Interviewer: The target is a plasmid stabilization protein from Paraburkholderia: MTHRVVILESAEDDIREIRRYVVSQFGQNTWSQTWSTLKQTIRRLADFPDSGGRVDELRELNMIQFRQVISGANRVVYQVADDMVYVHVVCDSRMDLTALLHRRLLRSI

The starting antibody Fv, with its heavy chain (HC) and light chain (LC) each numbered sequentially, is: VH: QVQLQESGPGLVKPSETLSLTCTVSGFSLFTNDIHWVRQAPGKGLEWLGVINSEGDTEYNTPFTSRLTISVDTSKNQFSLKLSSVTAADTAVYYCAREYLFLLDHWGQGTLVTVSS VL: EIVLTQSPDFQSVTPKEKVTITCRASQSVDDALHWYQQKPDQSPKLLIKHASTLLSGIPSRFSGSGSGTDFTLTINSLEAEDAATYYCQQDYSSRWTFGQGTKLEIK

Predicted structure:
């Protein structure tokens, strides 16, 4: 089954913020590798949409439609609907983003 | 809607520099890369290289000394320059959009003839 | 450099027949292999992504298979409009390559 992956504008903004941080702290070469790794992770969701695990920060809200995969130091939070994969959030996997995830994902549904 | 359009002179003299522009619209330059591919008359597709919106490039090995691909994000324009051309560089030149490693949209192509 | 070798280079075919085109990679490309169709005087059109996944709007008579080094494009019950040149392409390496092409003509 063919899935089409869409990076939502909010996730594109997240990626842009990661770029700013990585370039300022580690330089352009590190960003190029980070972006390549993120693209590979997101691309694989088209073939393996159910490969992601639960999003722990959303457990208390019982929002089981969201999944996550890890990409290096980052995580990608996404939702599968029909033949589409919607990437909602890209964030540093070590950050506690409970408030952001609750706010952003509740508003999207 | 995704659109790509190549433009440039149709005729270039041997030993000079071939210069083309790809003007794009309908997608974010940040998450999409632009590839250049050419096709000599009656021949197959030959990948030339790729550029992202930050100006990072990768070139096909035979072209590393002659090829320059660049971007002007304020104009949604990508440029290709190929120096020291010969008749072997006569081809239709395409730009194509990559989204997550797939070339799903291509320009119409522009023929460049290298001739005296 | 990853070389993609297609077979055959050219094939003259009768409508309604099954057509098989192969693509062999000089090293494993996993499933990072795609198929394009190019009709005369047109830009290439992506048909199949990741070896076997048809793009939206592509007729179901097209199918792809394979992984690693050996890949196949199959056209079941060929139609006249399928007369075109077909290319495989890999993105496994940061330097992309295309196969040399397989031209199909209708008898």
């Amino acid at each position: 089954m063919t899935h089409r992956v869409v990076i939502l504008e909010s996730a594109e903004d997240d990626i842009r913020e990661i770029r700013r941080y990585v370039v300022s702290q580690f330089g352009q070469n590190t960003w190029s590798q980070t972006w390549s790794t993120l693209k590979q992770t997101i691309r694989r969701l088209a073939d393996f949409p159910d490969s992601g695990g639960r999003v722990d920060e959303l457990r208390e809200l019982n929002m089981i439609q969201f999944r996550q995969v890890i990409s290096g130091a980052n995580r990608v939070v996404y939702q599968v609907a029909d033949d589409m994969v919607y990437v909602h959030v890209v964030c540093d996997s070590r950050m506690d983003l409970t408030a952001l995830l609750h706010r952003r994902l509740l508003r999207s549904i | 809607q995704v659109q790509l359009q190549e433009s440039g002179p149709g005729l270039v003299k041997p030993s000079e520099t071939l210069s083309l522009t790809c003007t794009v619209s309908g997608f974010s330059l940040f998450t999409n890369d632009i590839h250049w591919v050419r096709q000599a008359p009656g021949k197959g597709l030959e990948w030339l290289g790729v550029i992202n919106s930050e100006g990072d490039t990768e070139y096909n090995t035979p072209f590393t000394s002659r090829l320059t691909i660049s971007v002007d994000t304020s104009k949604n324009q990508f440029s290709l320059k190929l120096s020291s051309v010969t008749a072997a560089d006569t081809a239709v030149y395409y730009c194509a959009r990559e989204y997550l490693f797939l070339l799903d949209h291509w320009g119409q192509g522009t023929l460049v003839t290298v001739s005296s | 450099e990853i070389v993609l070798t297609q077979s055959p280079d050219f094939q003259s075919v009768t409508p309604k027949e099954k057509v098989t085109i192969t693509c062999r990679a000089s090293q494993s490309v996993d499933d990072a292999l795609h198929w394009y169709q190019q009709k005369p005087d047109q830009s290439p059109k992506l048909l199949i992504k990741h070896a076997s996944t048809l793009l939206s709007g592509i007729p179901s008579r097209f199918s792809g298979s394979g992984s690693g080094t050996d890949f196949t494009l199959t056209i079941n019950s060929l139609e006249a409009e399928d007369a075109a040149t077909y290319y495989c392409q890999q993105d496994y390496s940061s330097r992309w390559t295309f196969g040399q092409g397989t031209k199909l003509e209708i008898k």

Designer: Every structure and binding outcome here comes from prediction, not measurement.

Interviewer: What does HC S28T+D56G+L100W do?

Designer: Predicted binding is far weaker. In the parent sequence, HC S28 hydrogen-bonds to target E12, HC D56 bonds to target Q28 and S32, and HC L100 rests against target V5 and I42. The mutant cannot be placed reliably, so its contacts are unknown, though tryptophan may be too bulky for the leucine's spot.

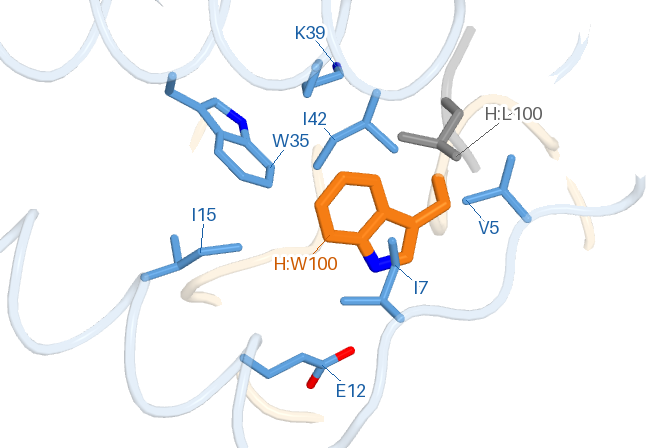
HC L100W is shown with the old side chain gray, the new one orange, and target residues including V5 and I42 blue. The close-ups each come from a single predicted structure, whose polar contacts are dashed; the text goes by what most predictions agree on, which may be fewer bonds.

Interviewer: And HC E54Q+L100Q with LC H34W?

Designer: Predicted affinity is much lower, with no dependable pose. Glutamine cannot keep the HC E54 salt bridge to target R19, and at HC 100 it brings a polar amide to a hydrophobic patch. LC H34 only grazes target R43, but its larger replacement could also contribute.

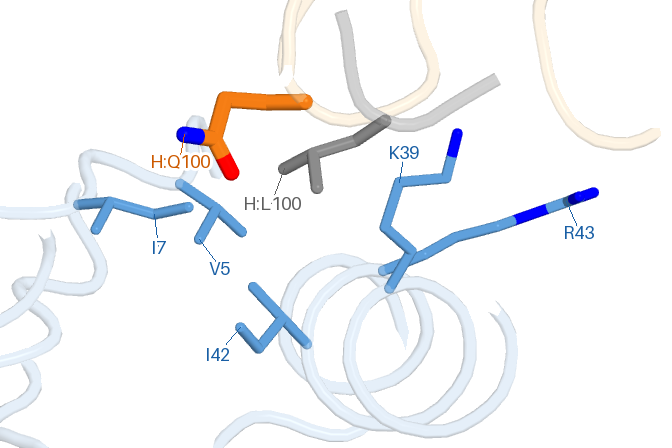
HC L100Q is overlaid on the parent pose near target V5, I7 and I42.

Interviewer: How about HC E98R with LC A32G?

Designer: That is predicted to be very harmful. HC E98 forms a salt bridge with target K39, while LC A32 just brushes target R43. The new arrangement is uncertain, but an arginine facing that lysine would plausibly turn attraction into repulsion.

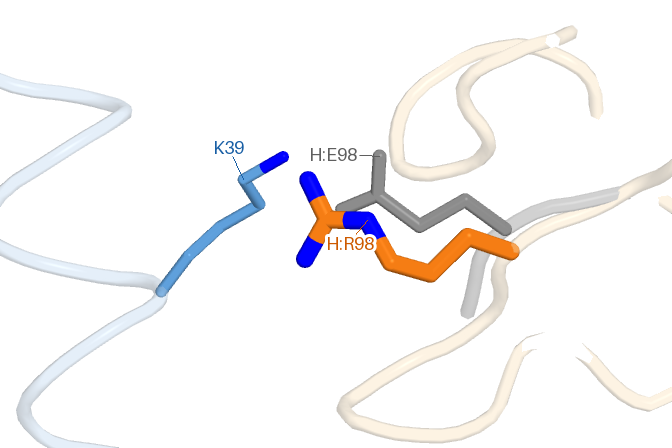
HC E98R is superimposed on the parent pose beside target K39.

Interviewer: What happens with HC F30Y+E54D+L100F?

Designer: It is predicted to bind far worse. HC F30 normally lies against target I15, R16, R19 and W31. Adding a hydroxyl there, shortening the acid that reaches target R19 and enlarging HC L100 all look conservative, yet together they leave no convincing pose.

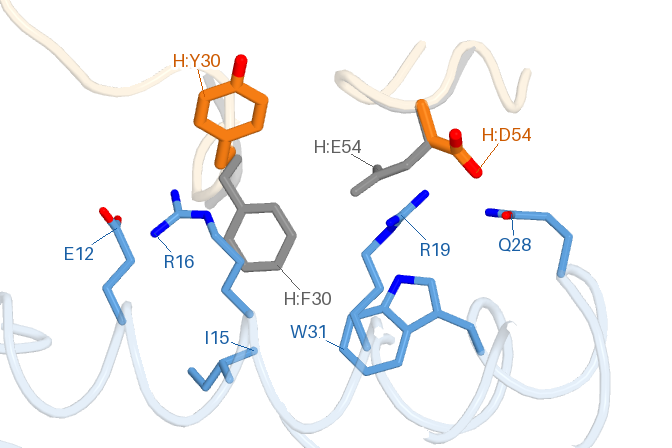
HC F30Y+E54D is laid onto the parent pose near target I15, R16, R19 and W31.

Interviewer: What about HC F30L+Y99T?

Designer: The pair is expected to reduce affinity sharply. It removes the HC F30 ring from the target helix and replaces HC Y99, which hydrogen-bonds to the backbone of target I7. The smaller side chains may fall short of those partners, although the model gives no trustworthy placement.

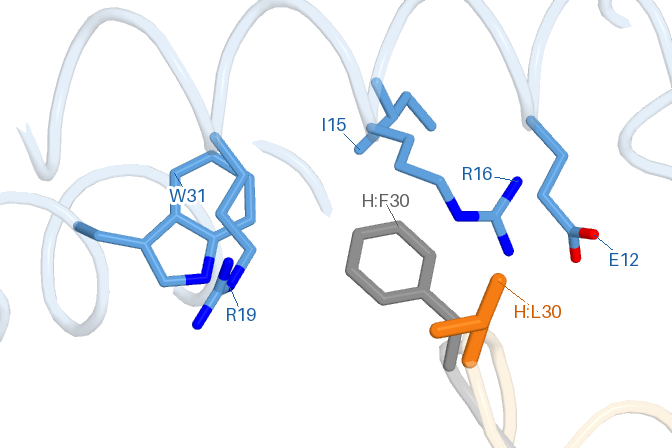
HC F30L is overlaid on the parent pose beside target I15, R16 and R19.

Interviewer: How does HC D56N+F101N with LC H50K fare?

Designer: Predicted binding is weaker. In the parent sequence, HC F101 covers target K39, Q40 and R43, and LC H50 hydrogen-bonds to target R43 and D47. Both rings go, along with the charge on HC D56. Lost packing is a possible cause, but the new contacts are unresolved.

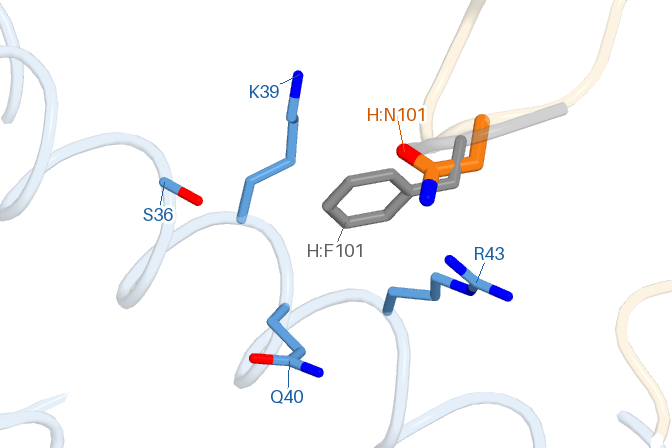
HC F101N appears with target S36, K39, Q40 and R43.

Interviewer: And HC D33N+D56Y with LC D31S?

Designer: Predicted affinity is far lower, and the pose is uncertain. Serine removes the LC D31 charge near the similarly negative target D47. However, HC D33 can no longer form its salt bridge to target K39 as an asparagine, and tyrosine may not preserve the HC D56 hydrogen bonds.

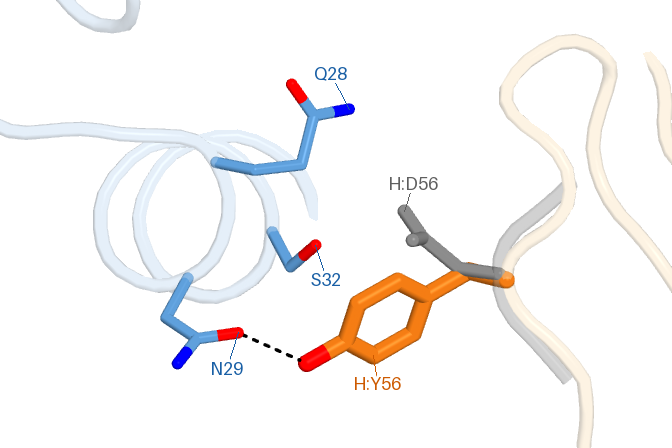
HC D56Y is shown near target Q28, N29 and S32.

Interviewer: What comes of HC Y99L+F101N?

Designer: This mutant is predicted to bind much worse. Leucine has no hydroxyl to offer the backbone of target I7, and asparagine has less surface to lay across target K39, Q40 and R43. Either loss might matter, and no reliable structure separates them.

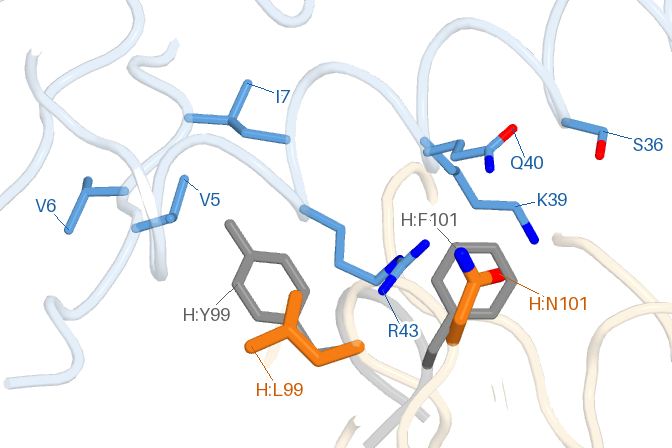
HC Y99L+F101N is drawn with target I7, K39, Q40 and R43.

Interviewer: What about HC L100V+F101Y with LC K49E?

Designer: Together they are predicted to be very harmful, with no settled pose. Valine shortens the side chain reaching target V5 and I42, and tyrosine lengthens the neighbouring ring. Framework residue LC K49, which only skims target T2 and H3, reverses charge. The contacts do not single out a cause.

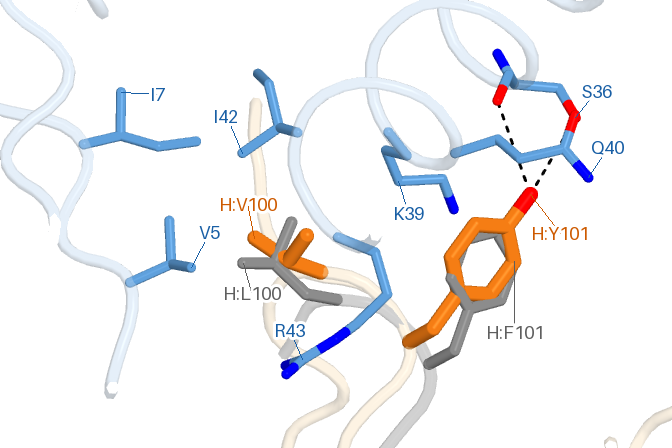
HC L100V+F101Y appears among target V5, K39, Q40, I42 and R43.

Interviewer: How does HC D56H+L100Y compare?

Designer: Predicted binding is much weaker. Histidine replaces the acid bonded to target Q28 and S32, and a large aromatic replaces the leucine against target V5 and I42. Crowding is plausible, though the mutant's placement is unclear.

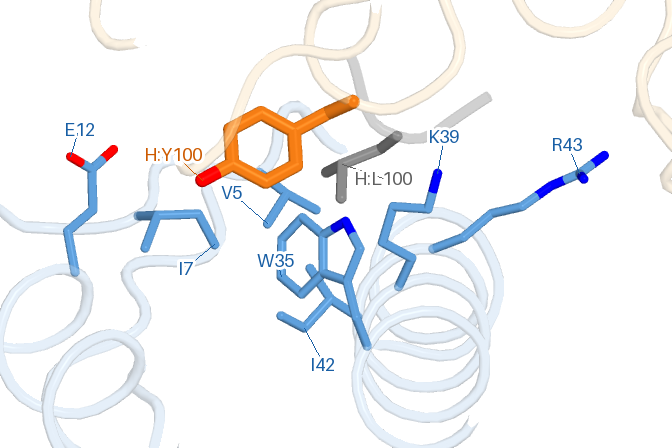
HC L100Y is shown with target V5, I7, W35 and I42.

Interviewer: And HC E54T+L100F?

Designer: It is expected to reduce affinity greatly, again without a credible pose. Threonine gives up the salt bridge to target R19, and phenylalanine, although hydrophobic, may fit target V5 and I42 less well than branched leucine. HC 100 has not changed alone, so that remains an inference.

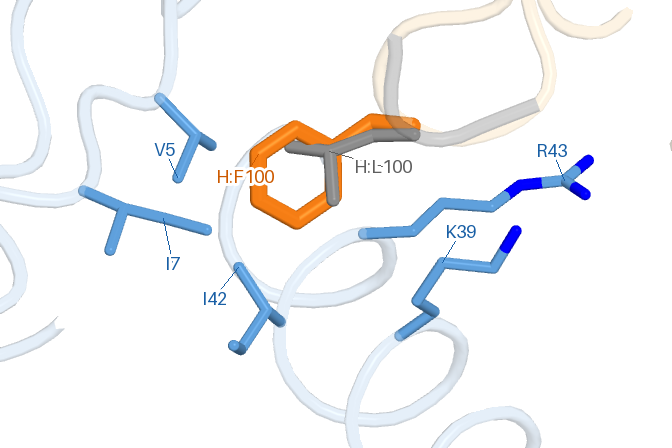
HC L100F is superimposed on the parent pose near target V5, I7 and I42.

Interviewer: What does HC F30Y+T31F give?

Designer: Predicted affinity is lower. HC Y30 stays against target I15, R16 and R19, losing W31 but bonding to the I15 backbone. HC F31 keeps the threonine's packing against target E12 and W35 and adds I15, but drops its hydrogen bond to E12. Elsewhere HC L100 gains contact with target R43, while HC S28 and Y99 lose their bonds to target E12 and I7. The extra packing apparently does not repay those losses.

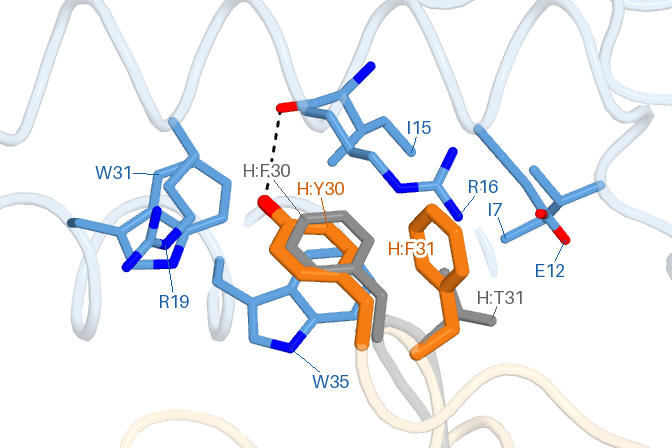
HC F30Y+T31F is drawn beside target E12, I15, R16, R19 and W35.

Interviewer: How about HC F30W+T31N+D56N?

Designer: It is predicted to bind far worse, so the starting design remains the parent sequence. Tryptophan needs more room along the target helix than HC F30, asparagine may suit target W35 less than HC T31 does, and HC 56 loses its charge. The pose is too uncertain to choose among these explanations.

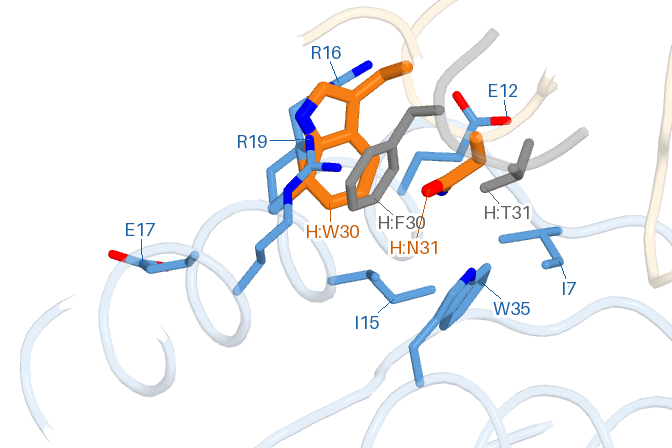
HC F30W+T31N appears with target E12, I15, R16, R19 and W35.

Interviewer: What happens with HC F101H and LC W96P?

Designer: Predicted binding is far stronger, and this becomes the parent sequence. Where phenylalanine offers only packing, HC H101 lies against target S36, K39 and Q40 and hydrogen-bonds to both the side chain and backbone of S36. HC F30 gains contact with target E12, HC Y99 bonds to the backbone of target V5, and the HC L100 backbone bonds to target R43. HC T31 loses its bond to target E12, and LC D31 no longer sits close to target D47.

A compact ring with polar nitrogens seems to suit this site. LC 96 has no steady target contact before or after, but proline could reshape its loop, so neither replacement gets sole credit.

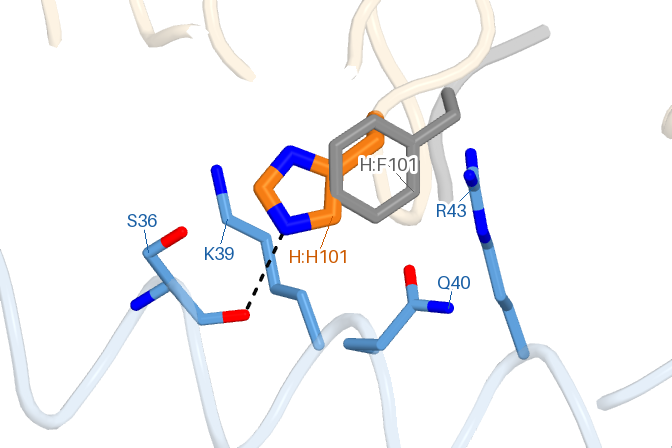
HC F101H is shown beside target S36, K39, Q40 and R43.

Interviewer: And HC E54R+D56N+Y99R?

Designer: That combination is predicted to be very harmful. In the parent sequence, HC E54 meets target R19, HC D56 bonds to target Q28, and HC Y99 bonds to the backbone of target V5. No clear pose emerges, but removing two acids and adding two arginines probably suits this positively charged surface poorly.

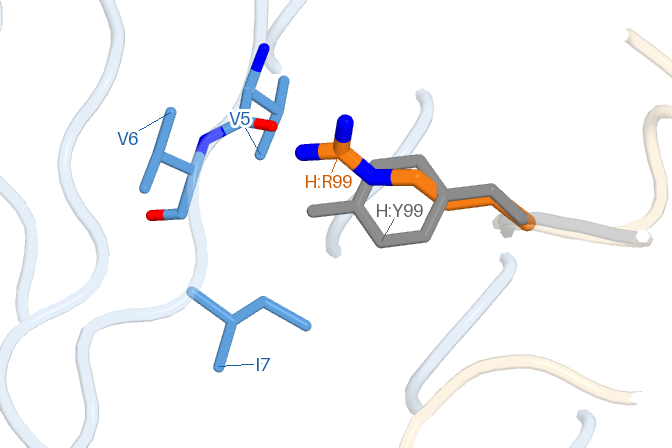
HC Y99R is overlaid on the parent pose by target V5, V6 and I7.

Interviewer: What about HC T31I with LC D30S+A32L?

Designer: It is expected to enhance affinity and is carried forward as the parent sequence. HC I31 keeps contact with target E12 and W35 and also reaches I7. With the threonine's hydrogen bond already gone, a modest hydrophobic side chain may use that space better. LC 30 still has no steady contact, and LC L32 only brushes target Q40, R43 and R44.

Elsewhere, LC D31 gains a salt bridge to target R44 and the LC L54 backbone bonds to target T2. The bonds from HC L100 to target R43 and from HC H101 to the target S36 side chain are lost. The gain could come from either chain.

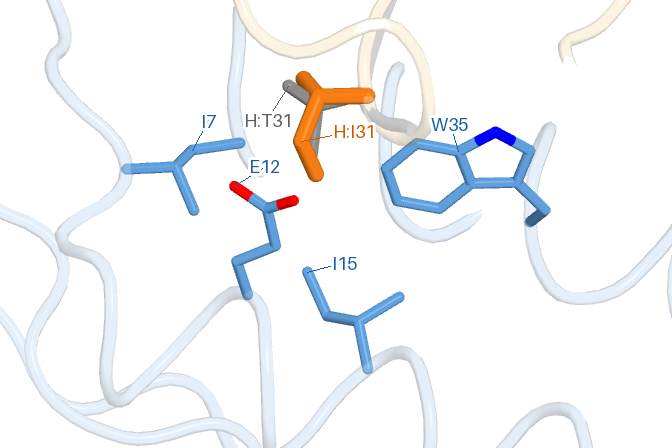
HC T31I is drawn with target I7, E12, I15 and W35.

Interviewer: How does HC I31F with LC D31N+L32Y fare?

Designer: Predicted affinity is much lower. HC F31 leaves target I7 and E12, lying against I15, W35, L38, K39 and I42. LC N31 loses the salt bridge to target R44, and LC Y32 makes only glancing contact. HC F30 and D33 pick up target W35, and HC E54 switches its salt bridge from target R19 to R16. HC S28 loses target E12, and HC L100 loses target K39. This suggests a shifted interface whose new contacts do not compensate for the old.

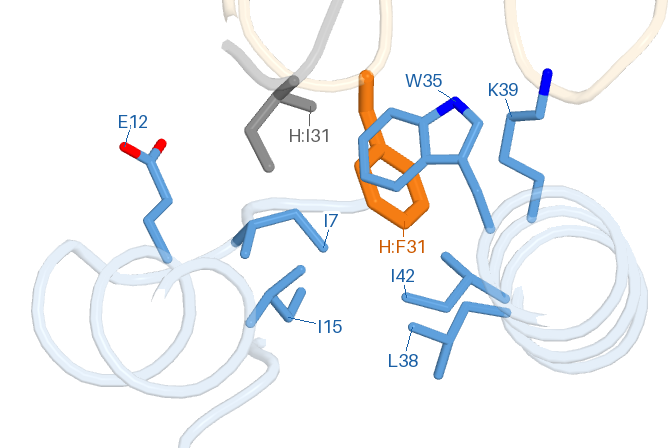
HC I31F appears among target I7, E12, I15, W35, L38, K39 and I42.

Interviewer: And HC H101W with LC D31E+H50W?

Designer: This mutant is predicted to bind far worse and has no reliable placement. HC H101 bonds to the backbone of target S36, and LC H50 to target R44 and D47. Tryptophans may be too large to preserve those bonds, while glutamate keeps the charge facing target R44 but changes its reach.

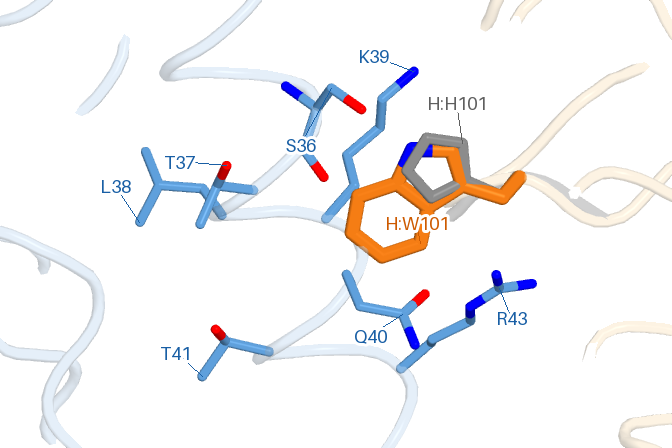
HC H101W is laid onto the parent pose near target S36, K39, Q40 and R43.

Interviewer: Which design is best overall?

Designer: The one carrying HC T31I+F101H and LC D30S+A32L+W96P, whose predicted binding is far stronger than the starting design's: VH: QVQLQESGPGLVKPSETLSLTCTVSGFSLFINDIHWVRQAPGKGLEWLGVINSEGDTEYNTPFTSRLTISVDTSKNQFSLKLSSVTAADTAVYYCAREYLHLLDHWGQGTLVTVSS VL: EIVLTQSPDFQSVTPKEKVTITCRASQSVSDLLHWYQQKPDQSPKLLIKHASTLLSGIPSRFSGSGSGTDFTLTINSLEAEDAATYYCQQDYSSRPTFGQGTKLEIK

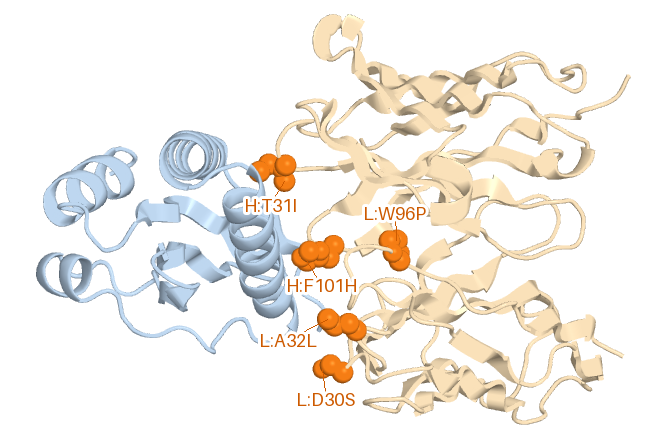
The whole final complex shows the target pale blue, the binder pale orange, and side chains that differ from the start as orange spheres.

Interviewer: What does this target want from a binder?

Designer: The predictions favor acids facing its basic residues: HC D33 and E98 at target K39, HC E54 at target R19, LC D91 at target R43, and LC D31 at target R44. They favor closely fitted hydrophobic side chains, with HC F30 along the helix around target I15, HC I31 by target I7 and W35, and HC L100 against target V5 and I42. Hydrogen bonds come from HC S28, D56 and Y99, and from two compact histidines, LC H50 and HC H101, the latter introduced together with LC P96.

Because every mutant combines replacements, single-position rules are tentative. Still, the predictions favor avoiding neutralized or reversed charges at the salt bridges, phenylalanine at HC 31, departures from HC F30, Y99 and L100, and tryptophan in place of those histidines.